# Changing a nanobody against a tetratricopeptide repeat protein

The target is a tetratricopeptide repeat protein from Alteromonas.

Target sequence: MSTRKMVERALTIFTFILFISFVQGCSNKLEKGYIAYNSQQYDLSKRHWQPLAEKNDPAAQYLIAKLWEHGVGSTPRDLEKAMDLYYLSANNGYLPAMTALARLQIQFNEEESAFSWLRYAARWDYEMAKTMLKQYGRPIPTADFKAHYPPNTRLPADSGKQQTQQLGNKQNSH

Starting nanobody, numbered sequentially along the chain: QVQLVETGGGLVQPGGSLRLSCTASGFTSSISLMTWYRQAPGKQRELVAVISSSINYINYTDSVRGRFTISRDNTKNMVYLQMNSLKPEDTAVYYCNVGYTDSWGQGTQVTVSS

Structure prediction before any mutation:
Amino acid sequence: MSTRKMVERALTIFTFILFISFVQGCSNKLEKGYIAYNSQQYDLSKRHWQPLAEKNDPAAQYLIAKLWEHGVGSTPRDLEKAMDLYYLSANNGYLPAMTALARLQIQFNEEESAFSWLRYAARWDYEMAKTMLKQYGRPIPTADFKAHYPPNTRLPADSGKQQTQQLGNKQNSH
Amino acid sequence: QVQLVETGGGLVQPGGSLRLSCTASGFTSSISLMTWYRQAPGKQRELVAVISSSINYINYTDSVRGRFTISRDNTKNMVYLQMNSLKPEDTAVYYCNVGYTDSWGQGTQVTVSS
Repeated sequence: MSTRKMVERALTIFTFILFISFVQGCSNKLEKGYIAYNSQQYDLSKRHWQPLAEKNDPAAQYLIAKLWEHGVGSTPRDLEKAMDLYYLSANNGYLPAMTALARLQIQFNEEESAFSWLRYAARWDYEMAKTMLKQYGRPIPTADFKAHYPPNTRLPADSGKQQTQQLGNKQNSH
Repeated sequence: QVQLVETGGGLVQPGGSLRLSCTASGFTSSISLMTWYRQAPGKQRELVAVISSSINYINYTDSVRGRFTISRDNTKNMVYLQMNSLKPEDTAVYYCNVGYTDSWGQGTQVTVSS
């Protein structure tokens, strides 16, 4: 390989790398945050995800919640912040957040609320939710996922049962 | 055991205003996230507004954005929903909720009719 060909190959590789960075830098902060996270640059990953989470992106809310749950980089472990962000993400239809929130709710003895989330996610055929329901000896509802909320779309509130004026009535089933 | 008491509902004309209040008691830890829901006759309960002090977050469902304002008073463990420019479609029983509990109050009826 001639010296000229080596230089041309290096320039071609360099311009290709610059093009990839340009495309990713403007439109894919989720992916940049993931790349930073996998390089153990946890504070950089949070800086990429935080603006998306503030704009109500449920995937970004979930990813930030994981940082608070595990306490990585300069982000301390704070389960209250983690649960709040998981709740926002779950309420916007993000299935991984539903199971993450339910896991923490079970840890804090909020089991009925947790199983409501798991049943909802299981109706969307989410495997982790079905596995968790089975683990706790709970029925797995028939899948009835659909079309009314694509990923990253805000979910309506609990759609199962009306919690009406009856004292102690807690009909939160789907 | 958490207890929730919603007040401030009533009958108003379209374009009117109401201020709902929610008092939370019986909790043993700080409450960071508080929500307002509503349920119209024959419809499912839907989220209206959310406020979280731990993450400094406020949001609204699209149908009330710009008309409703959620706020809280941490010194009194109260949350409010200021409802302006009310429409007949806002007619519902309004409920608050705190934290992630499955405890609900009786709600407060809001009726908007000409």

Every structure and binding effect described here comes from prediction, not measurement.

## The CDR1 and CDR2 loops

Q: How does the nanobody change Ser54Ala affect the thermodynamic favorability of binding?

A: It is predicted to drop sharply. In CDR2, Ser54 rests against target Glu80, hydrogen-bonds to Asp84 and makes a backbone hydrogen bond with Lys81. Alanine lacks the hydroxyl, which may matter, but the mutant cannot be placed reliably on the target.

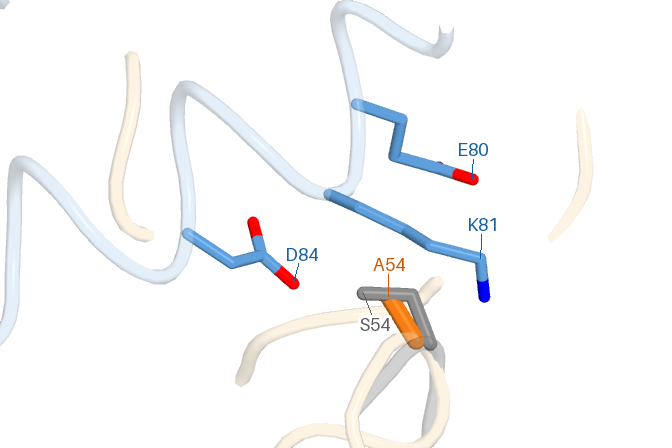
Ser54Ala laid onto the parent's pose, with the old side chain gray, the new one orange, and target Glu80, Lys81 and Asp84 blue. The close-ups each come from a single predicted structure, whose polar contacts are dashed; the discussion ignores those that don't recur across predictions.

Q: Does the Ser54Lys mutant bind more tightly than the parent sequence?

A: No, it is predicted to bind less tightly. Lysine lies against target Glu80 and Lys81 and forms a salt bridge with Glu80, but the hydrogen bond to Asp84 goes. The pose shifts, and nanobody Ser32 and Tyr100 also lose contacts. The charge pair apparently cannot repay those losses.

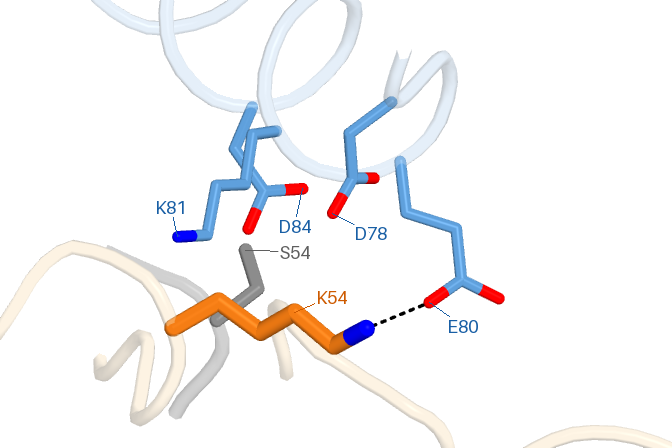
Ser54Lys with target Asp78, Glu80, Lys81 and Asp84.

Q: What's the binding verdict on Leu33Trp?

A: Unfavorable: much weaker predicted binding. Leu33, in CDR1, sits against target Asp84 and Tyr87. No dependable pose emerges with tryptophan, whose double ring may be too bulky for that spot.

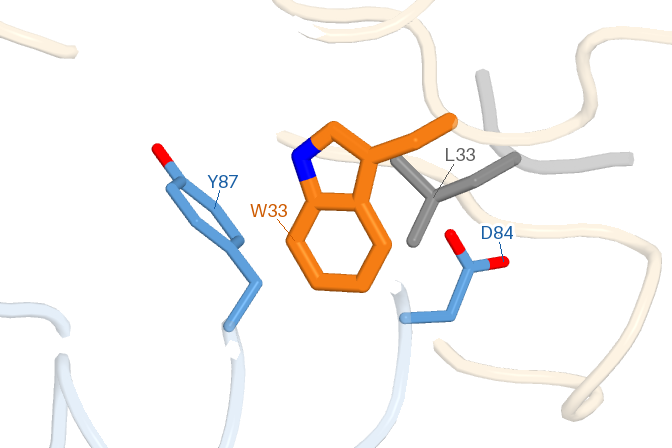
Leu33Trp with target Asp84 and Tyr87.

Q: How does Asn59Asp stack up against the parent sequence?

A: Far behind it in computed binding. Asn59, in CDR2, only grazes target Asn56, and the mutant's placement is uncertain. The added negative charge may be unwelcome, but so light a contact does not explain the loss.

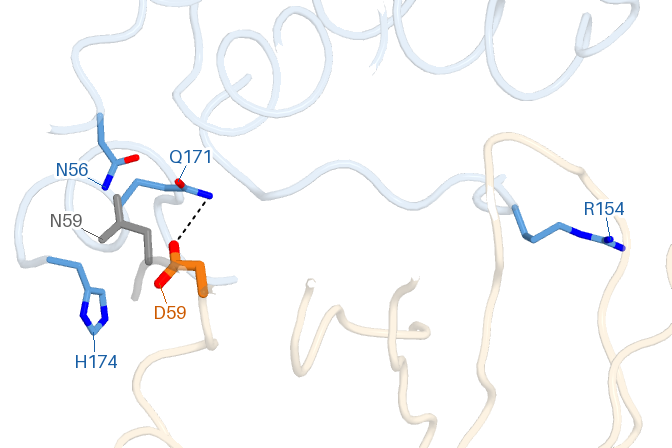
Asn59Asp with target Asn56, Arg154, Gln171 and His174.

Q: Is Ser54Gly better, worse or the same for binding?

A: Worse, by prediction. Glycine merely brushes target Lys81 and Asp84, without serine's hydrogen bonds. Alanine, lysine and glycine all fall short, suggesting that a small hydroxyl suits the Asp84 carboxylate. Why alanine fares worst is unclear.

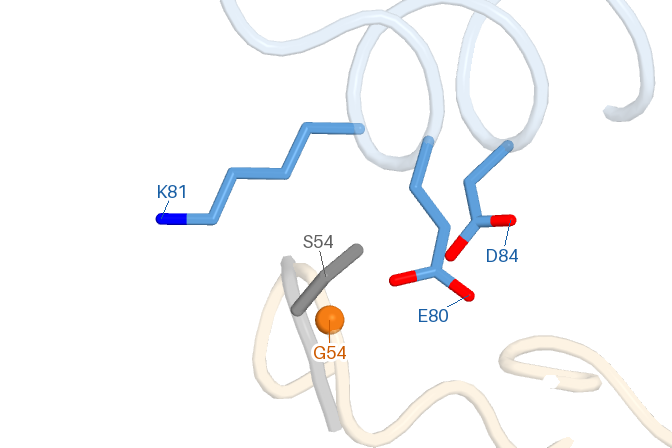
Ser54Gly with target Glu80, Lys81 and Asp84.

Q: What does Ser52Gly do to the favorability of binding?

A: It goes down steeply in the model. Ser52, also in CDR2, hydrogen-bonds to target Asp84, and the mutant finds no convincing pose. Glycine removes the hydroxyl and may loosen the loop too.

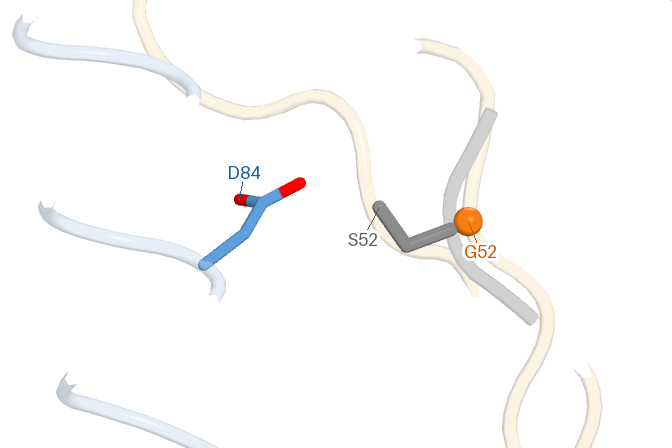
Ser52Gly laid onto the parent's pose, with target Asp84.

## The CDR3 and CDR2 loops

Q: Does Ser103Ala bind more tightly than the parent sequence?

A: No, it is expected to bind about as tightly. Neither residue at this CDR3 position keeps a steady hold on the target. The pose shifts and nanobody Gln44 meets target Tyr149, with no evident benefit, so serine stays.

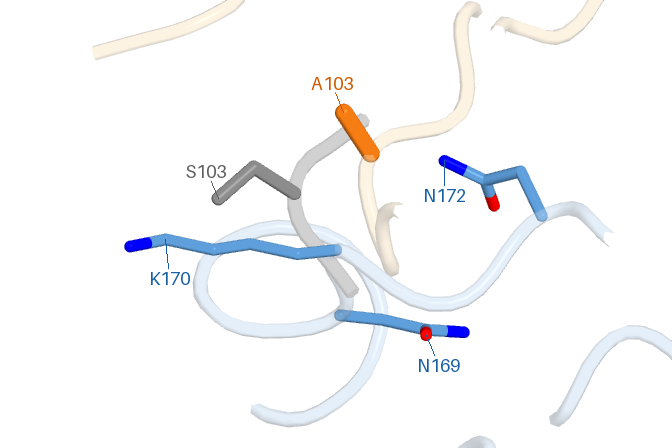
Ser103Ala with target Asn169, Lys170 and Asn172.

Q: What's the verdict on Tyr57Asp?

A: Unfavorable: far weaker modelled binding. Tyr57, in CDR2, hydrogen-bonds to target Asn56 and leans on Leu88. Short, charged aspartate probably offers neither the reach nor the nonpolar surface, although its pose is too uncertain to confirm this.

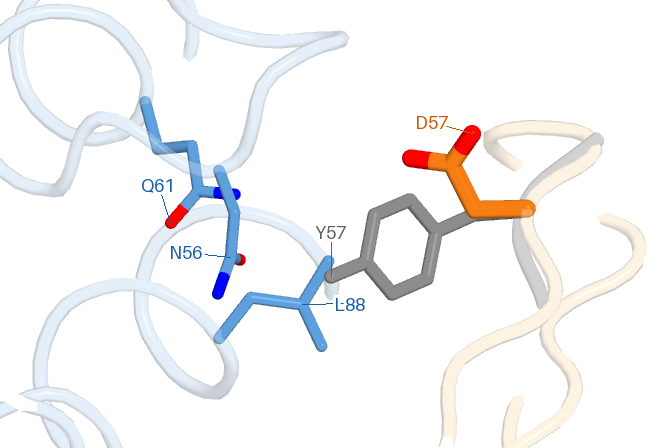
Tyr57Asp laid onto the parent's pose, with target Asn56, Gln61 and Leu88.

Q: How does Ser52Ala compare with the parent sequence?

A: It falls behind in predicted binding. Alanine still touches target Asp84 but loses the hydrogen bond, and new contacts from nanobody Ser32, Tyr37 and Arg45 do not compensate. Taken with glycine's larger loss, this suggests that both the hydroxyl and the side chain's small bulk contribute.

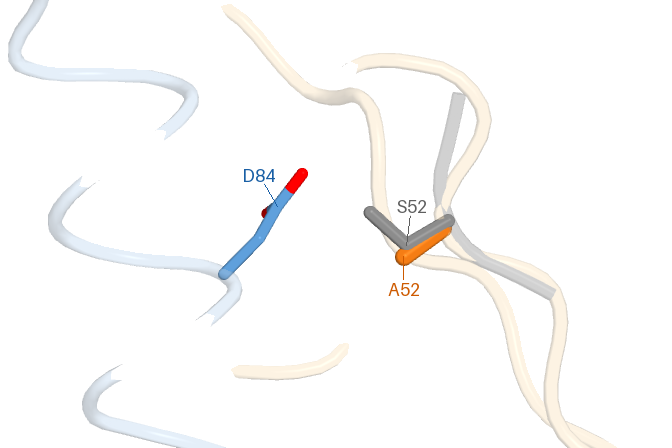
Ser52Ala with target Asp84, the parent laid onto the new pose.

Q: Is the Asp102Ser mutant better, worse or the same for binding?

A: Better, by prediction, and it becomes the parent sequence. In CDR3, aspartate skims target Glu110 and Ser113, while serine skims only Ser113. Removing a negative charge near Glu110 may relieve repulsion, though these faint contacts cannot establish that.

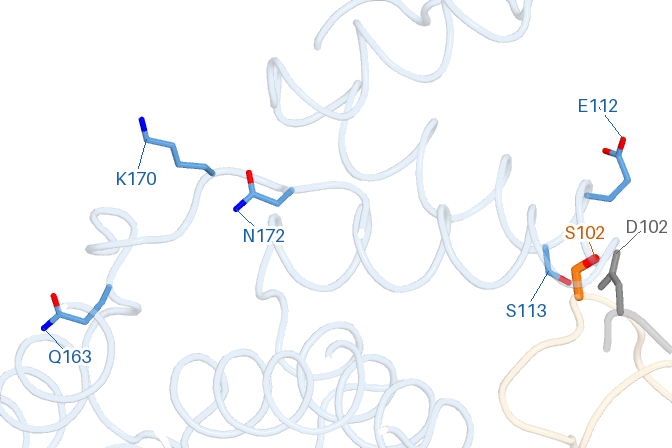
Asp102Ser with target residues including Glu112 and Ser113.

Q: How is the favorability of binding affected by Asn59His?

A: It is computed to go down. Asparagine now lightly touches target Asn56 and Leu155, whereas histidine keeps only Asn56. The nanobody shifts, and its Leu47 comes away from target Leu155. Since aspartate also loses, this position may prefer a compact, neutral amide.

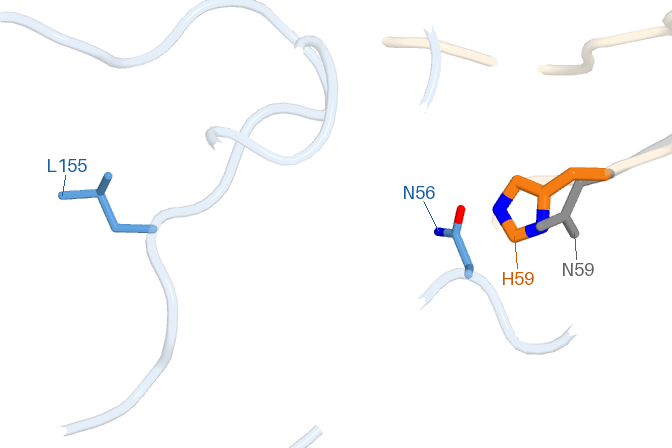
Asn59His with target Asn56 and Leu155.

Q: Does Ile55Leu bind more tightly than the parent sequence?

A: No, less tightly in the model. Either CDR2 side chain nestles against target Lys81, Asp84 and Leu85, but with leucine the pose moves and nanobody Leu47 loses target Leu155. The two residues are isomers, so branching seems to matter beyond hydrophobicity alone.

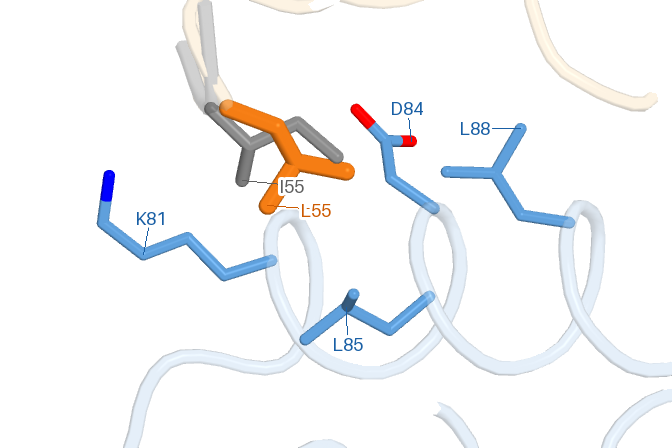
Ile55Leu with target Lys81, Asp84, Leu85 and Leu88, the parent laid onto the new pose.

Q: What's the binding verdict on Thr101Gly?

A: Favorable: stronger predicted binding, so the change joins Asp102Ser in the parent sequence. Threonine grazes target Ser113, and glycine grazes Tyr87 instead, which hardly explains the gain. Glycine's backbone freedom may let CDR3 settle more comfortably around neighboring Tyr100.

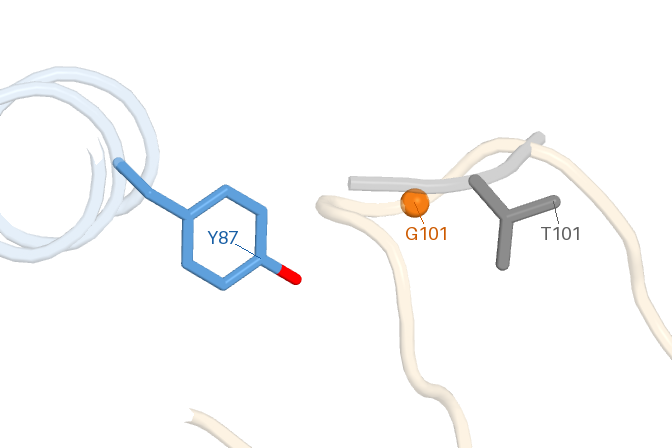
Thr101Gly with target Tyr87, the parent laid onto the new pose.

## Tyrosines and serines across the loops

Q: How does Tyr100Trp stack up against this parent sequence?

A: Behind it in expected binding. Tyr100 now lies against target Met83, Asp84, Tyr87 and Leu101, with a hydrogen bond to Asp84 and a backbone hydrogen bond to Trp117. In a shifted pose, tryptophan retains only the Met83 packing and the Asp84 bond. New backbone hydrogen bonds link it to target Gln105, and nanobody Ser102 to target Glu110, but the larger ring seems to fit less well.

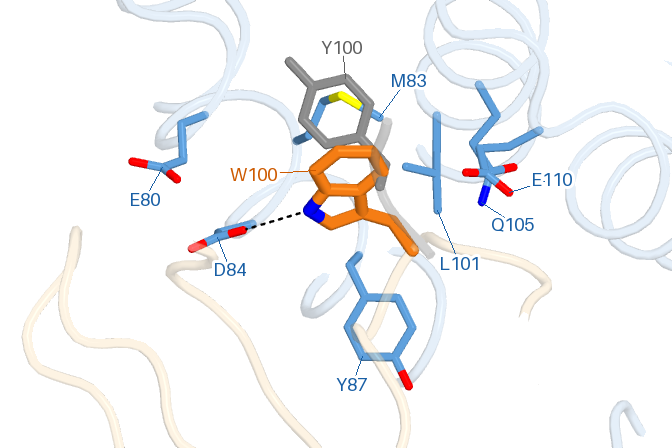
Tyr100Trp with target residues including Met83, Asp84, Tyr87, Leu101 and Gln105.

Q: Is Tyr57Gln better, worse or the same for binding?

A: Much worse, by prediction. Glutamine still reaches target Leu88 but loses the hydrogen bond to Asn56. The pose shifts, and added contacts from nanobody Leu47 and Tyr100 do not rescue it. Together with the aspartate result, this suggests a need for tyrosine's rigid ring and distant hydroxyl.

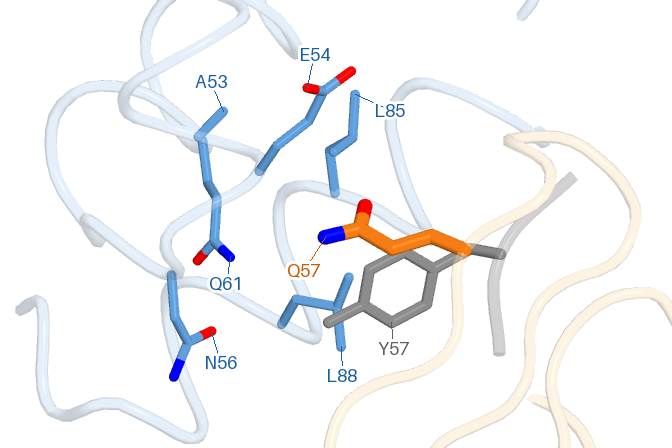
Tyr57Gln with target residues including Asn56, Gln61, Leu85 and Leu88.

Q: What happens to the favorability of binding with Ser32Arg?

A: It is predicted to fall a long way. Ser32, in CDR1, sits against target Glu80 and hydrogen-bonds to Asp84. Despite its complementary charge, arginine scarcely meets either. The pose shifts, and nanobody Tyr100 loses its packing against target Asp84 while gaining a backbone hydrogen bond to Ser113. Arginine is probably too long here.

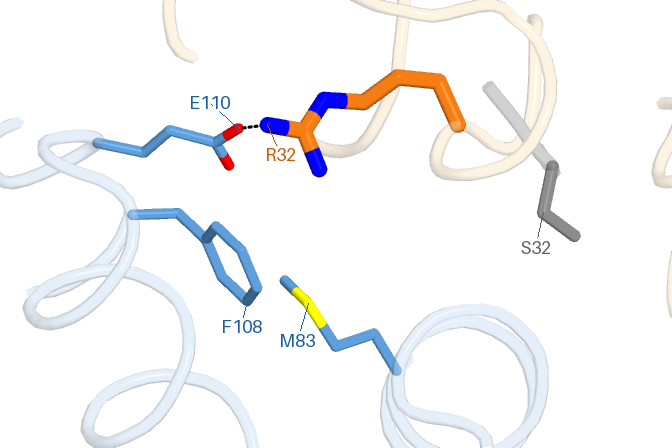
Ser32Arg with target Met83, Phe108 and Glu110, the parent laid onto the new pose.

Q: Does Ser102Thr bind more tightly than the parent sequence?

A: No, its computed binding is weaker. The pose moves, and a glancing contact with target Ser113 gives way to one with Ser116. Threonine's branch may constrain CDR3, but the contacts leave the reason open.

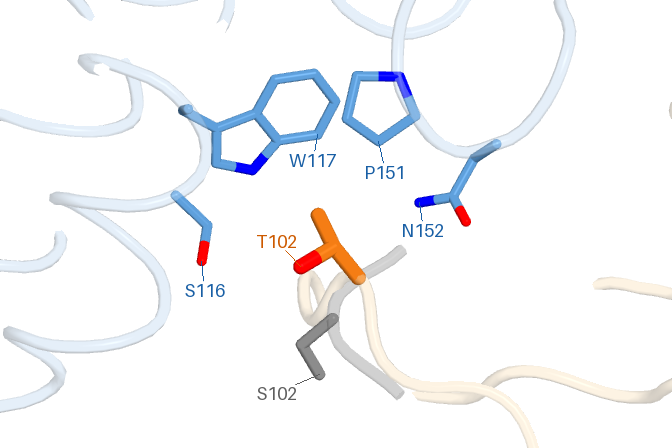
Ser102Thr with target Ser116, Trp117, Pro151 and Asn152, the parent laid onto the new pose.

## The whole interface

The best design carries Thr101Gly and Asp102Ser. It is predicted to bind far better than the starting nanobody, with moderate confidence in the modelled interface.

Final sequence: QVQLVETGGGLVQPGGSLRLSCTASGFTSSISLMTWYRQAPGKQRELVAVISSSINYINYTDSVRGRFTISRDNTKNMVYLQMNSLKPEDTAVYYCNVGYGSSWGQGTQVTVSS

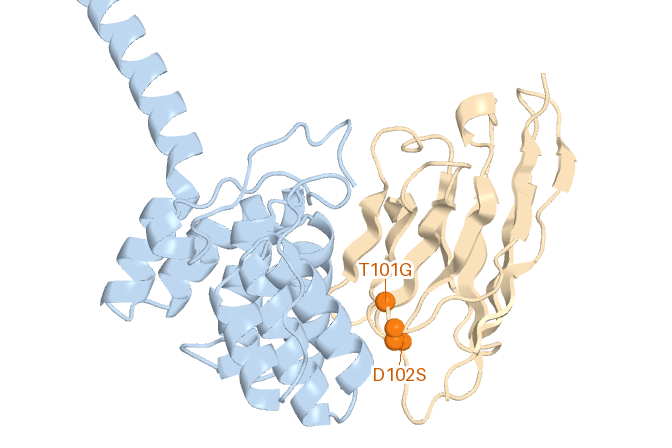
The final complex, with the target pale blue, the nanobody pale orange, and the changes Thr101Gly and Asp102Ser as orange spheres.

The predictions favor a binder that surrounds target Asp84 with hydrogen-bond donors: small serines at 32, 52 and 54, and tyrosine at 100, whose ring also covers nearby nonpolar residues. They favor leucine at 33 against target Tyr87, isoleucine at 55 against Leu85, and tyrosine at 57 spanning Asn56 and Leu88. Nanobody Tyr37 hydrogen-bonds to target Tyr87 and nanobody Val50 meets target Leu88, though neither position is varied here.

At the nanobody's lightly contacting edges, the predictions prefer asparagine at 59, glycine at 101 and a small, neutral serine at 102. They disfavor removing the hydroxyls around target Asp84, placing long positive side chains at 32 or 54, enlarging 33 or 100 to tryptophan, and trading the ring at 57 for a smaller polar group.